Nanobody designs against an HPt domain-containing protein from Mucispirillum

Target sequence: MKVDMETLAKSTGISNIEQLKGFVNDFFTICSKDLARIPQVIEKGDNEALIRHSHNIYGAAYRLRLEDIKQAAACLVRAANNMETEKYDKLYDELAEVFTTSSLDYKETA

Starting nanobody, numbered sequentially along the chain: QVQLVETGGGLVQPGGSLRLSCTASGFTLSNYIVTWYRQAPGKQRELVAVIVPIGNITNYTDSVRGRFTISRDNTKNMVYLQMNSLKPEDTAVYYCNVPGIGSWGQGTQVTVSS

Here is the predicted structure of the unmutated complex.
């Protein structure tokens, strides 16, 4: 999904573009912390932390209408809630990939 | 095709230091999440360190925390793993990886031995 400020302003209802930029910048900064933690919590088997980190990304992406990130995070949240541990690495890779491509699209268009 | 190249491995004594480097052909590595893994003979790959593209946000597996530092040099399009206070149990092939890229490089051998 391309991160386009005009499209995001319409979908979020946030008409102040500078405020919206602030929210999007905060999203990528804050959720990068969650992404950096997830590999370790998977390796440790800390499933409650996995749910917490993936759900934080999901909720923030939901509020900003970042649909590809939202969907990838939702898949990881669902797998973690169901304790489908064999899926965690693949779903994390997919989330990290879509997060990275969305971040690059945002930087290119912002 | 995206190819990852790890360099900087070698033989060192316990307590020594090495700096590993990670580069990629075909894209700007400095904008990606980069993870270092290592694999000792007969073992599965294990996480070592993670760096994300924004800021200096990093994370480490517990066994290397305080001894290893992952860092990024955006001007050179490189990611580094500084390994200090090396122990024999750090002996492994070290790989850098970008989550979602689908391929692994050959890695670089680190051997810690007296």
């Amino acid at each position: 999904m391309k991160v386009d400020m005009e499209t995001l302003a319409k979908s979020t209802g946030i008409s102040n573009i500078e405020q919206l930029k602030g929210f999007v910048n905060d999203f990528f900064t804050i959720c990068s912390k969650d992404l950096a933690r997830i590999p370790q919590v998977i390796e440790k088997g800390d499933n409650e932390a996995l749910i917490r980190h993936s759900h934080n990304i999901y909720g923030a992406a939901y509020r900003l209408r970042l649909e590809d990130i939202k969907q990838a995070a939702a898949c990881l949240v669902r797998a973690a809630n169901n304790m489908e541990t064999e899926k965690y690495d693949k779903l994390y890779d997919e989330l990290a990939e879509v997060f990275t491509t969305s971040s690059l699209d945002y930087k290119e268009t912002a | 095709q995206v190819q990852l190249v790890e360099t900087g491995g070698g033989l060192v004594q316990p307590g020594g230091s090495l700096r590993l480097s990670c580069t990629a052909s075909g894209f700007t590595l400095s904008n990606y999440i980069v993870t270092w893994y290592r694999q000792a003979p007969g073992k599965q790959r294990e996480l070592v360190a993670v760096i994300v593209p924004i800021g200096n946000i990093t994370n480490y597996t517990d066994s290397v925390r305080g001894r290893f530092t992952i860092s990024r040099d955006n001007t050179k399009n490189m990611v580094y793993l500084q390994m200090n206070s090396l122990k024999p149990e750090d002996t492994a092939v070290y790989y850098c990886n970008v989550p979602g890229i689908g391929s692994w490089g050959q890695g670089t051998q680190v051997t810690v031995s007296s």

Every structure and binding outcome here came from prediction, and nothing was measured.

Design 1. Introducing I54->A gave far looser predicted binding than the starting nanobody, the first reference. In CDR2, I54 had rested against target F28 and T29, and with alanine the binder could not be placed reliably. The small methyl group probably left that patch uncovered, with no neighbouring side chain to compensate.

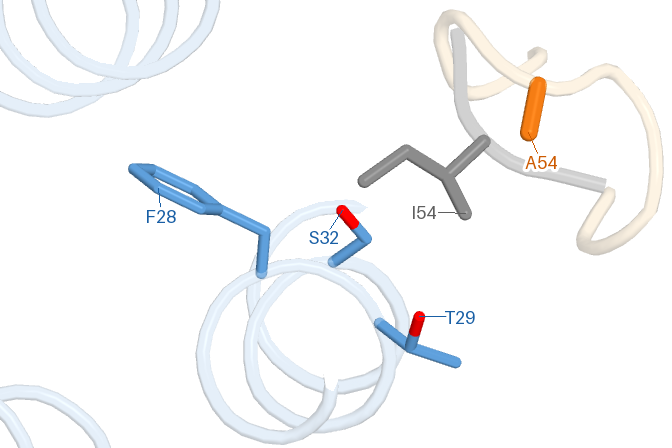
I54->A laid onto the earlier pose near target F28, T29 and S32, with the old side chain gray, the new one orange and target residues blue. Dashes in these pictures mark polar contacts in a single prediction; the discussion ignores those that don't recur across predictions.

Design 2. The N31->R + G55->W + G100->S variant was predicted to bind more strongly and became the reference. In CDR2, G55 had made no lasting contact, whereas W55 covered target F28, T29, S103, Y106 and K107 and hydrogen-bonded to S103. R31 in CDR1 still met target L104, and S100 in CDR3 settled against target D93. Nearby contacts shifted, with binder P53 reaching target T100 and binder Y32 leaving it. The broad indole ring was a plausible source of the gain, but it was not tested alone.

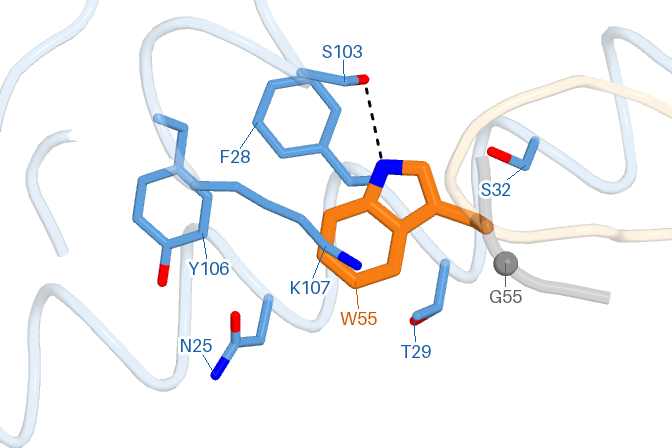
G55->W, with the old binder laid onto the new pose, near target F28, T29, S103, Y106 and K107.

Design 3. Next came I33->V + P99->A, which helped predicted binding and was carried into the reference. I33 in CDR1 had leaned on target Y92 and A96, which the shorter valine only grazed. Position 99 in CDR3 brushed target D93 both before and after, while binder V50 regained contact with target A36. These small changes did not clearly explain the improvement.

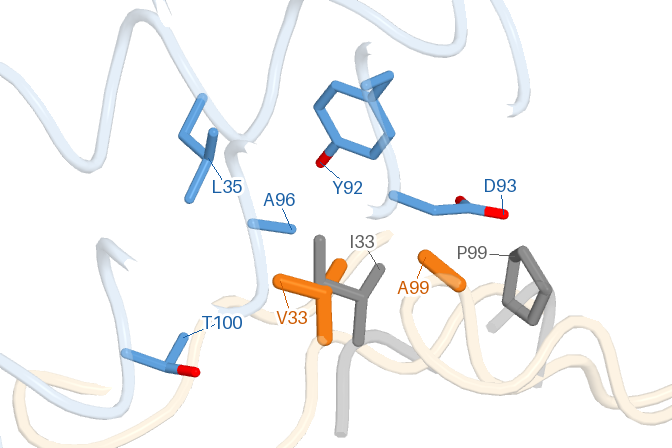
I33->V and P99->A beside target L35, Y92, D93, A96 and T100.

Design 4. The T58->I variant showed computed binding about on par with the reference and was not kept. T58 in CDR2 had only skimmed target A36, and isoleucine made no consistent contact. Binder N59 gained a hydrogen bond to the A36 backbone, without evident benefit. Position 58 seemed too peripheral for a greasier side chain to matter.

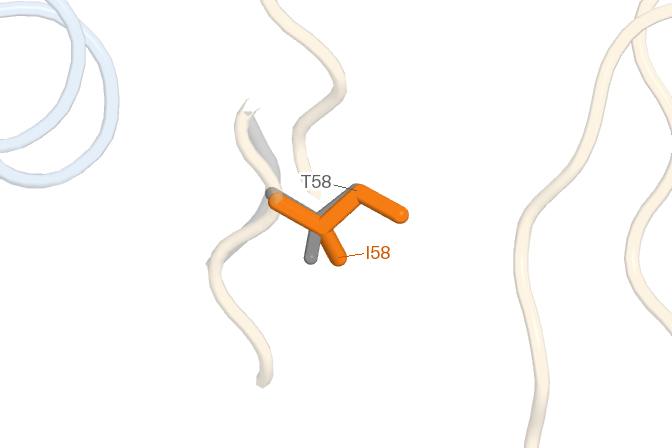
T58->I, with no target residue close enough to be drawn.

Design 5. The model suggested that I57->W left affinity far lower than before. I57 in CDR2 had lain against target S32 and K33, and the variant yielded no trustworthy complex. Isoleucine can sit along the aliphatic part of a lysine, and a rigid indole was probably too bulky for the same space.

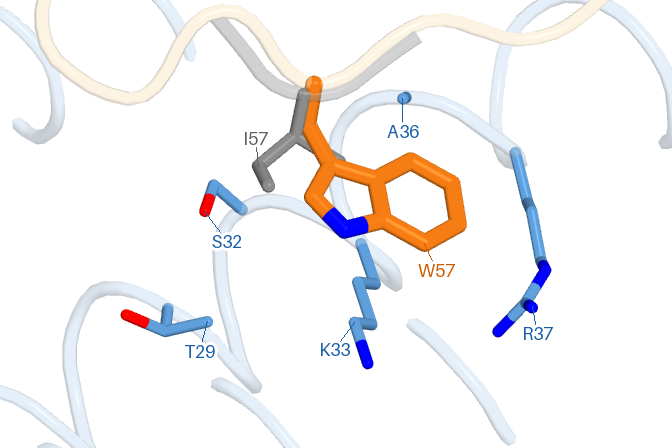
I57->W near target T29, S32, K33, A36 and R37.

Design 6. With I54->W + A99->Y in place, the binder underperformed the reference in the prediction. By now I54 faced target S103, L104 and K107. W54 spread onto target F28, T29, S32 and Y106 and hydrogen-bonded to T29, while binder W55 lost F28 and T29. Y99 reached target P39, Y92 and D93, where alanine had hardly engaged. The adjacent tryptophans may have competed for one patch, although the effects of the substitutions could not be separated.

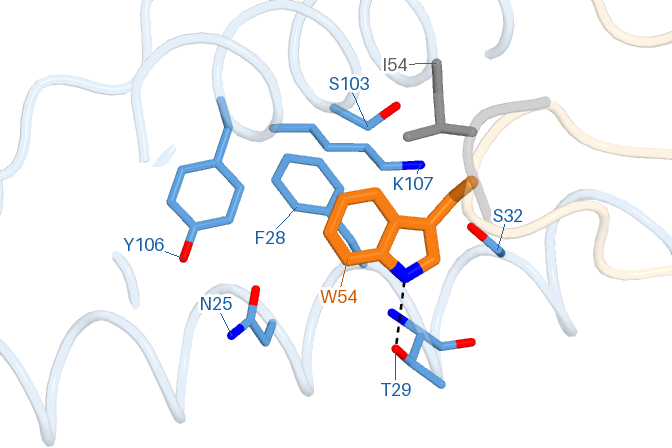
I54->W near target F28, T29, S32, S103, Y106 and K107.

Design 7. Introducing V50->L loosened predicted binding. Leucine at this CDR2 position touched target A36 and P39, just as valine had. Framework residue L47 lost target Q40, though binder N59 gained a hydrogen bond to the target A36 backbone. The longer side chain found no new partner and may have nudged the neighbouring framework away.

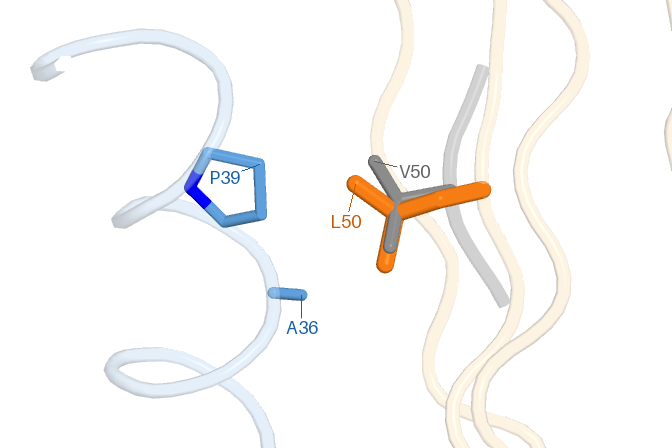
V50->L beside target A36 and P39.

Design 8. The V33->P + N59->K variant was expected to bind far less strongly, and no dependable pose emerged. V33 had been in light contact with target Y92 and A96. N59 in CDR2 had nestled against target A36 and R37 and hydrogen-bonded to Q40. Lysine would replace that neutral amide with a positive charge near R37, while proline could distort the CDR1 backbone. Either might have been responsible.

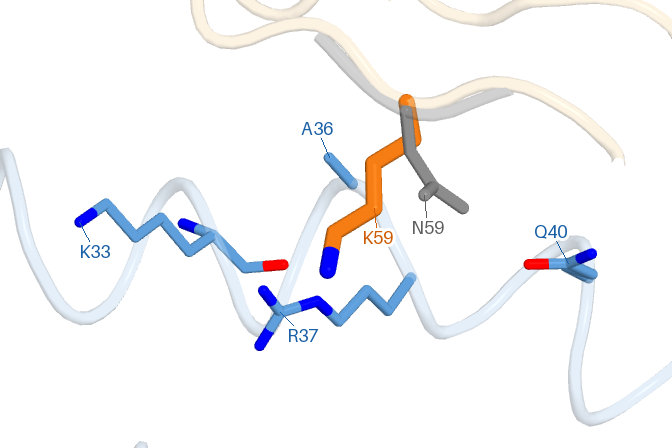
N59->K laid onto the earlier pose near target K33, A36, R37 and Q40.

Design 9. Next came V52->T + W55->D, which badly hurt predicted binding. V52 in CDR2 had sat against target L35 and A36, and W55 against target F28, T29 and Y106. The variant had no reliable placement. Both substitutions put polar groups against largely nonpolar surfaces, and aspartate also gave up the broad ring, so the loss plausibly reflected poorer hydrophobic burial.

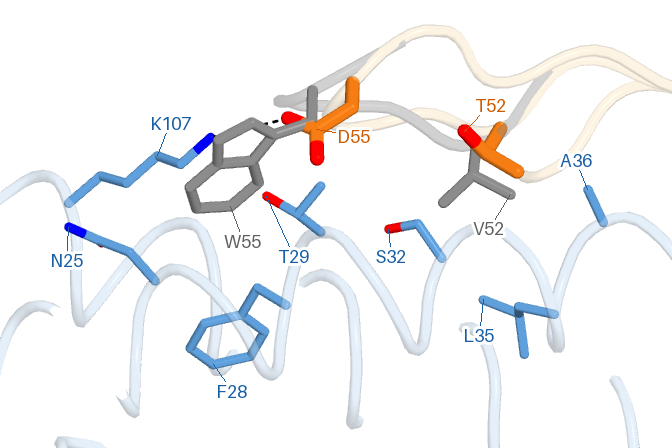
W55->D and V52->T near target F28, T29, S32, L35 and A36.

Design 10. The V52->W variant showed far weaker computed binding than the reference. Valine's contacts with target L35 and A36 gave way to a complex too uncertain to interpret. Since tryptophan is also hydrophobic, size was the likelier problem: position 52 appeared to lie too close to the target helix for so large a ring.

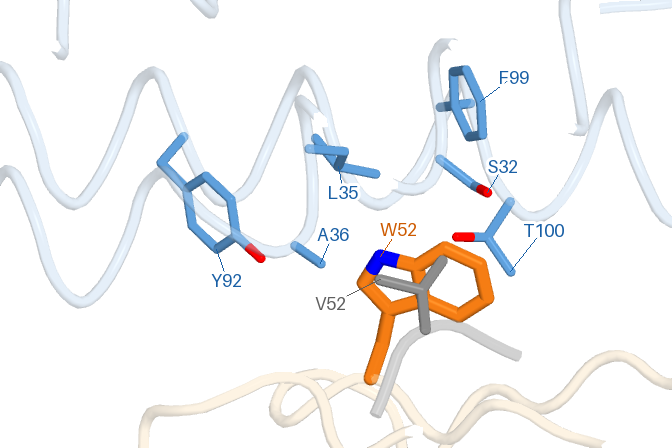
V52->W near target S32, L35, A36, Y92, F99 and T100.

Design 11. The model suggested that V33->I + S100->N left affinity about where it was, so the reference stood. The restored I33 pressed against target L35 and A96, and N100 went beyond serine's faint contact with target D93 to rest on it and hydrogen-bond to E97. Binder N59 also bonded to the target A36 backbone. The added contacts brought no net gain, perhaps because exposed hydrogen bonds largely replace bonds to water.

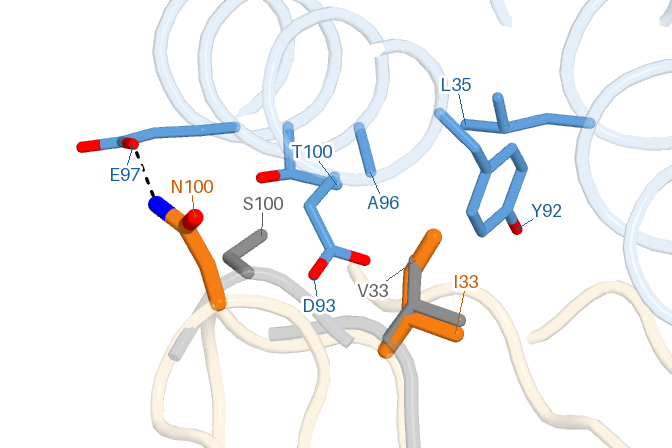
V33->I and S100->N beside target L35, D93, A96 and E97.

Design 12. With A99->W in place, the binder roughly matched the reference in the prediction, and alanine was retained. Where A99 had only brushed target D93, tryptophan lay across P39, D89, Y92 and D93 and hydrogen-bonded to the D89 backbone. Binder S100 also bonded to target D93. There was evidently room for bulk here, but covering a partly acidic surface may have cost as much as it returned.

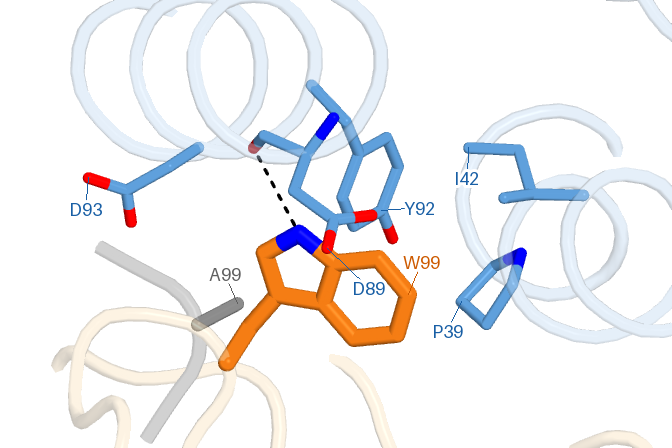
A99->W near target P39, I42, D89, Y92 and D93.

Design 13. Introducing V33->I + V50->F gave far looser predicted binding, with no credible docking. V33 had grazed target Y92 and A96, and V50 had fitted against target A36 and P39. Isoleucine at 33 had been tolerated in design 11, whereas leucine at 50 had already hurt. Crowding by phenylalanine was therefore the more likely cause.

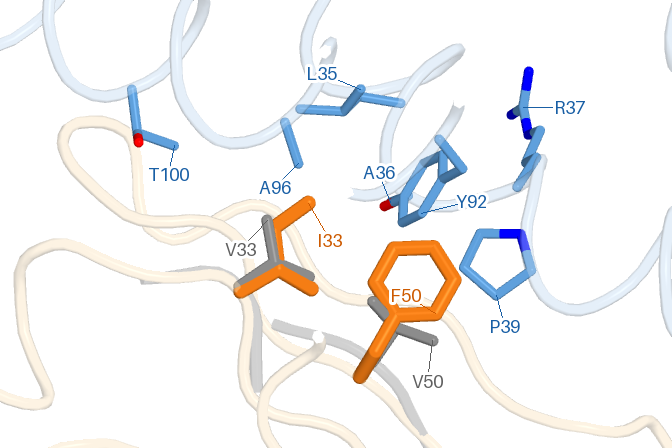
V50->F and V33->I laid onto the earlier pose near target L35, A36, P39, Y92 and A96.

Design 14. The V52->A + I54->F variant was predicted to bind far less strongly and could not be positioned with any certainty. Alanine would pull back from valine's partners, target L35 and A36, while phenylalanine would bring a rigid ring to isoleucine's place beside target S103, L104 and K107. A gap at one position, crowding at the other, or both could have explained the loss.

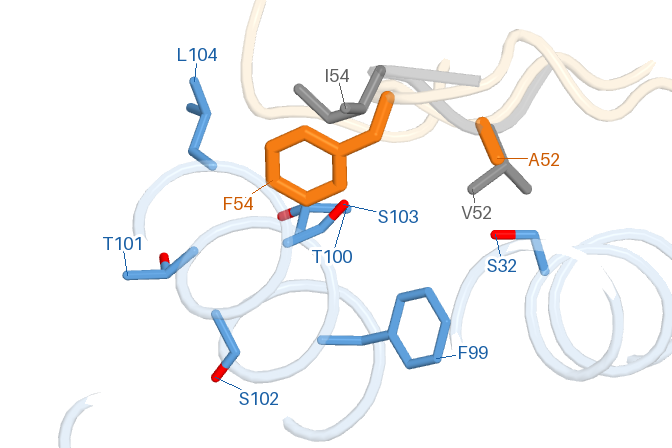
I54->F and V52->A laid onto the earlier pose near target S32, T100, S103 and L104.

Design 15. Next came R31->N + W55->I, which sharply hurt predicted binding and left no reliable complex. R31 had made only glancing contact with target T100, T101 and L104, while W55 had covered target F28, T29 and Y106. Together with design 9, this suggested that the aromatic patch needed a broad ring rather than just any hydrophobic group, though the reversion at 31 may have contributed.

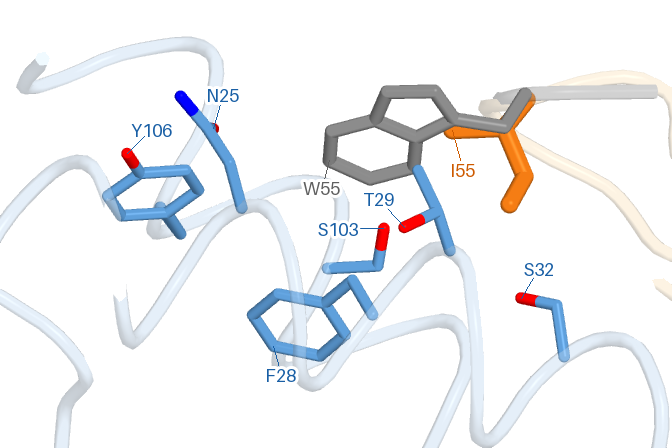
W55->I laid onto the earlier pose near target F28, T29, S103 and Y106.

Design 16. The I54->A variant showed stronger computed binding than the reference and replaced it. Alanine kept isoleucine's contacts with target S103, L104 and K107, and its backbone now hydrogen-bonded to S103 and K107. Binder P53 gained a backbone hydrogen bond to target S103 and contact with L104, while binder V50 lost target P39. The same substitution had been very damaging in design 1, when I54 covered target F28 and T29. With W55 now doing that job, a smaller side chain probably let the loop backbone approach the helix.

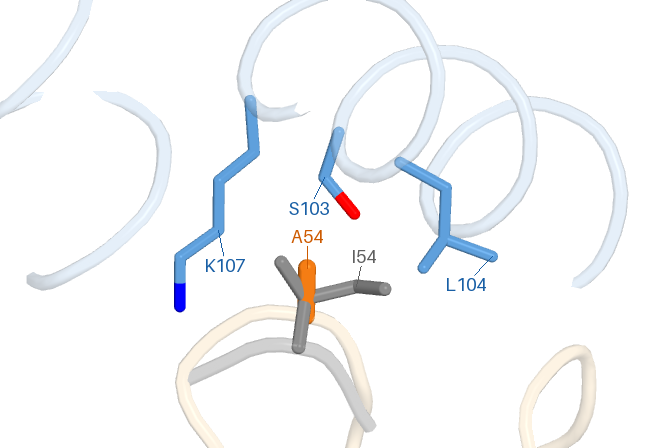
I54->A beside target S103, L104 and K107.

Design 17. The model suggested that V52->Y + T58->E + A99->L left affinity far lower than before, with no dependable binding mode. V52 had rested on target S32 and A36, whereas T58 and A99 had only skimmed target A36 and D93, respectively. Positions 58 and 99 had each tolerated a substitution, so tyrosine at 52 was the leading suspect, echoing design 10. An effect of the new charge at 58 was not excluded.

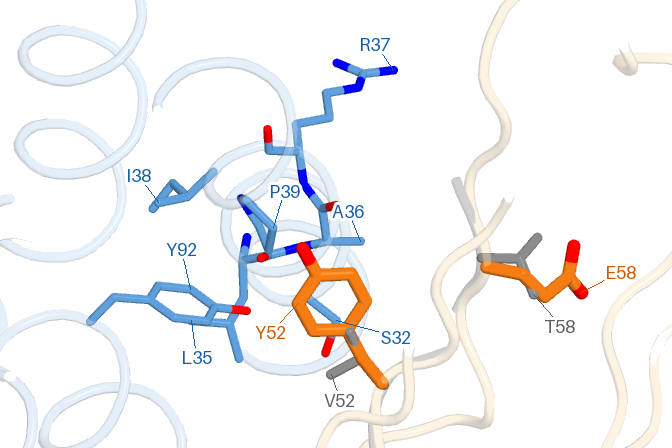
V52->Y and T58->E laid onto the earlier pose near target S32, L35, A36, R37 and P39.

Design 18. With V33->Q + N59->K in place, the binder fell far below the reference in the prediction, and its placement was unresolved. Glutamine put a polar group where valine had lightly touched target L35, Y92, A96 and T100. Lysine again removed the amide that lay by target A36 and R37 and bonded to Q40. The repeat of design 8 pointed toward K59, but both designs also changed position 33.

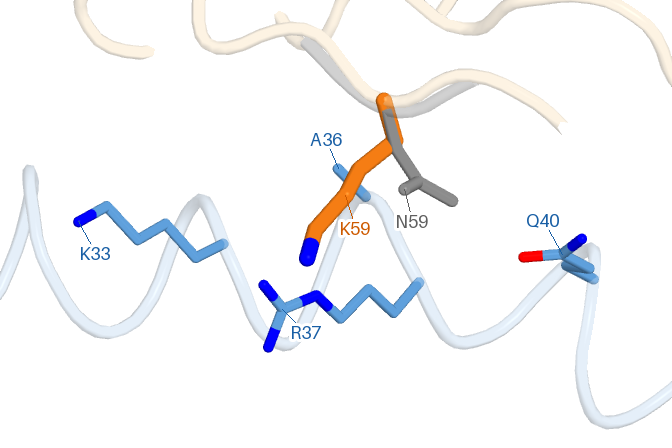
N59->K laid onto the earlier pose near target K33, A36, R37 and Q40.

Design 16 was the best overall, carrying N31->R + I33->V + I54->A + G55->W + P99->A + G100->S. It was predicted to bind far better than the starting nanobody, and its interface was modelled with confidence.

Final sequence: QVQLVETGGGLVQPGGSLRLSCTASGFTLSRYVVTWYRQAPGKQRELVAVIVPAWNITNYTDSVRGRFTISRDNTKNMVYLQMNSLKPEDTAVYYCNVASIGSWGQGTQVTVSS

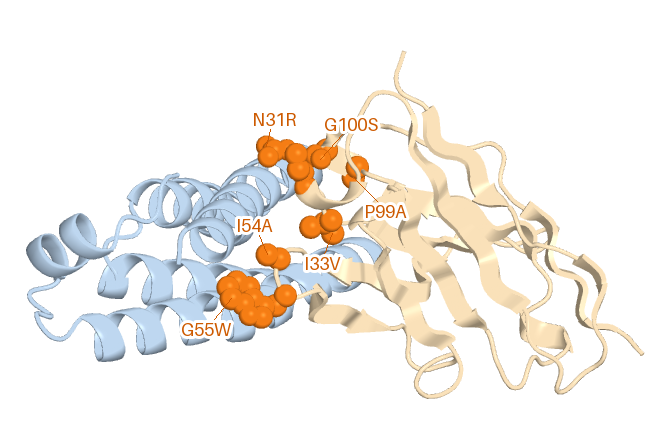
The final complex, with the target pale blue, the binder pale orange and side chains that differ from the start shown as orange spheres.

The predictions favored a binder that met this target's helices mainly through CDR2. They favored a broad aromatic at 55, with tryptophan covering target F28, T29, Y106 and K107. Once that ring was present, alanine was preferred at 54, where the backbone of P53 and A54 could hydrogen-bond to target S103, and that of A54 to K107. Compact, branched hydrophobic residues suited the surface around target S32, K33 and A36: valine at 50 and 52, and isoleucine at 57. The neutral amide of N59 sat by target R37 and bonded to Q40. Outside CDR2, framework L47 met target P39, Q40 and E43, R31 met target T100 and L104, and S100 met target D93.

The predictions argued against larger side chains at 50, 52 and 57. Designs with a smaller or polar residue at 52, an aromatic at 54, a replacement for W55, lysine at 59, or proline or glutamine at 33 also fared poorly, although those substitutions came only in combinations. Isoleucine at 58 and tryptophan at 99 were tolerated without predicted benefit, so a close fit in CDR2 appeared to matter more than extra contact at the edges.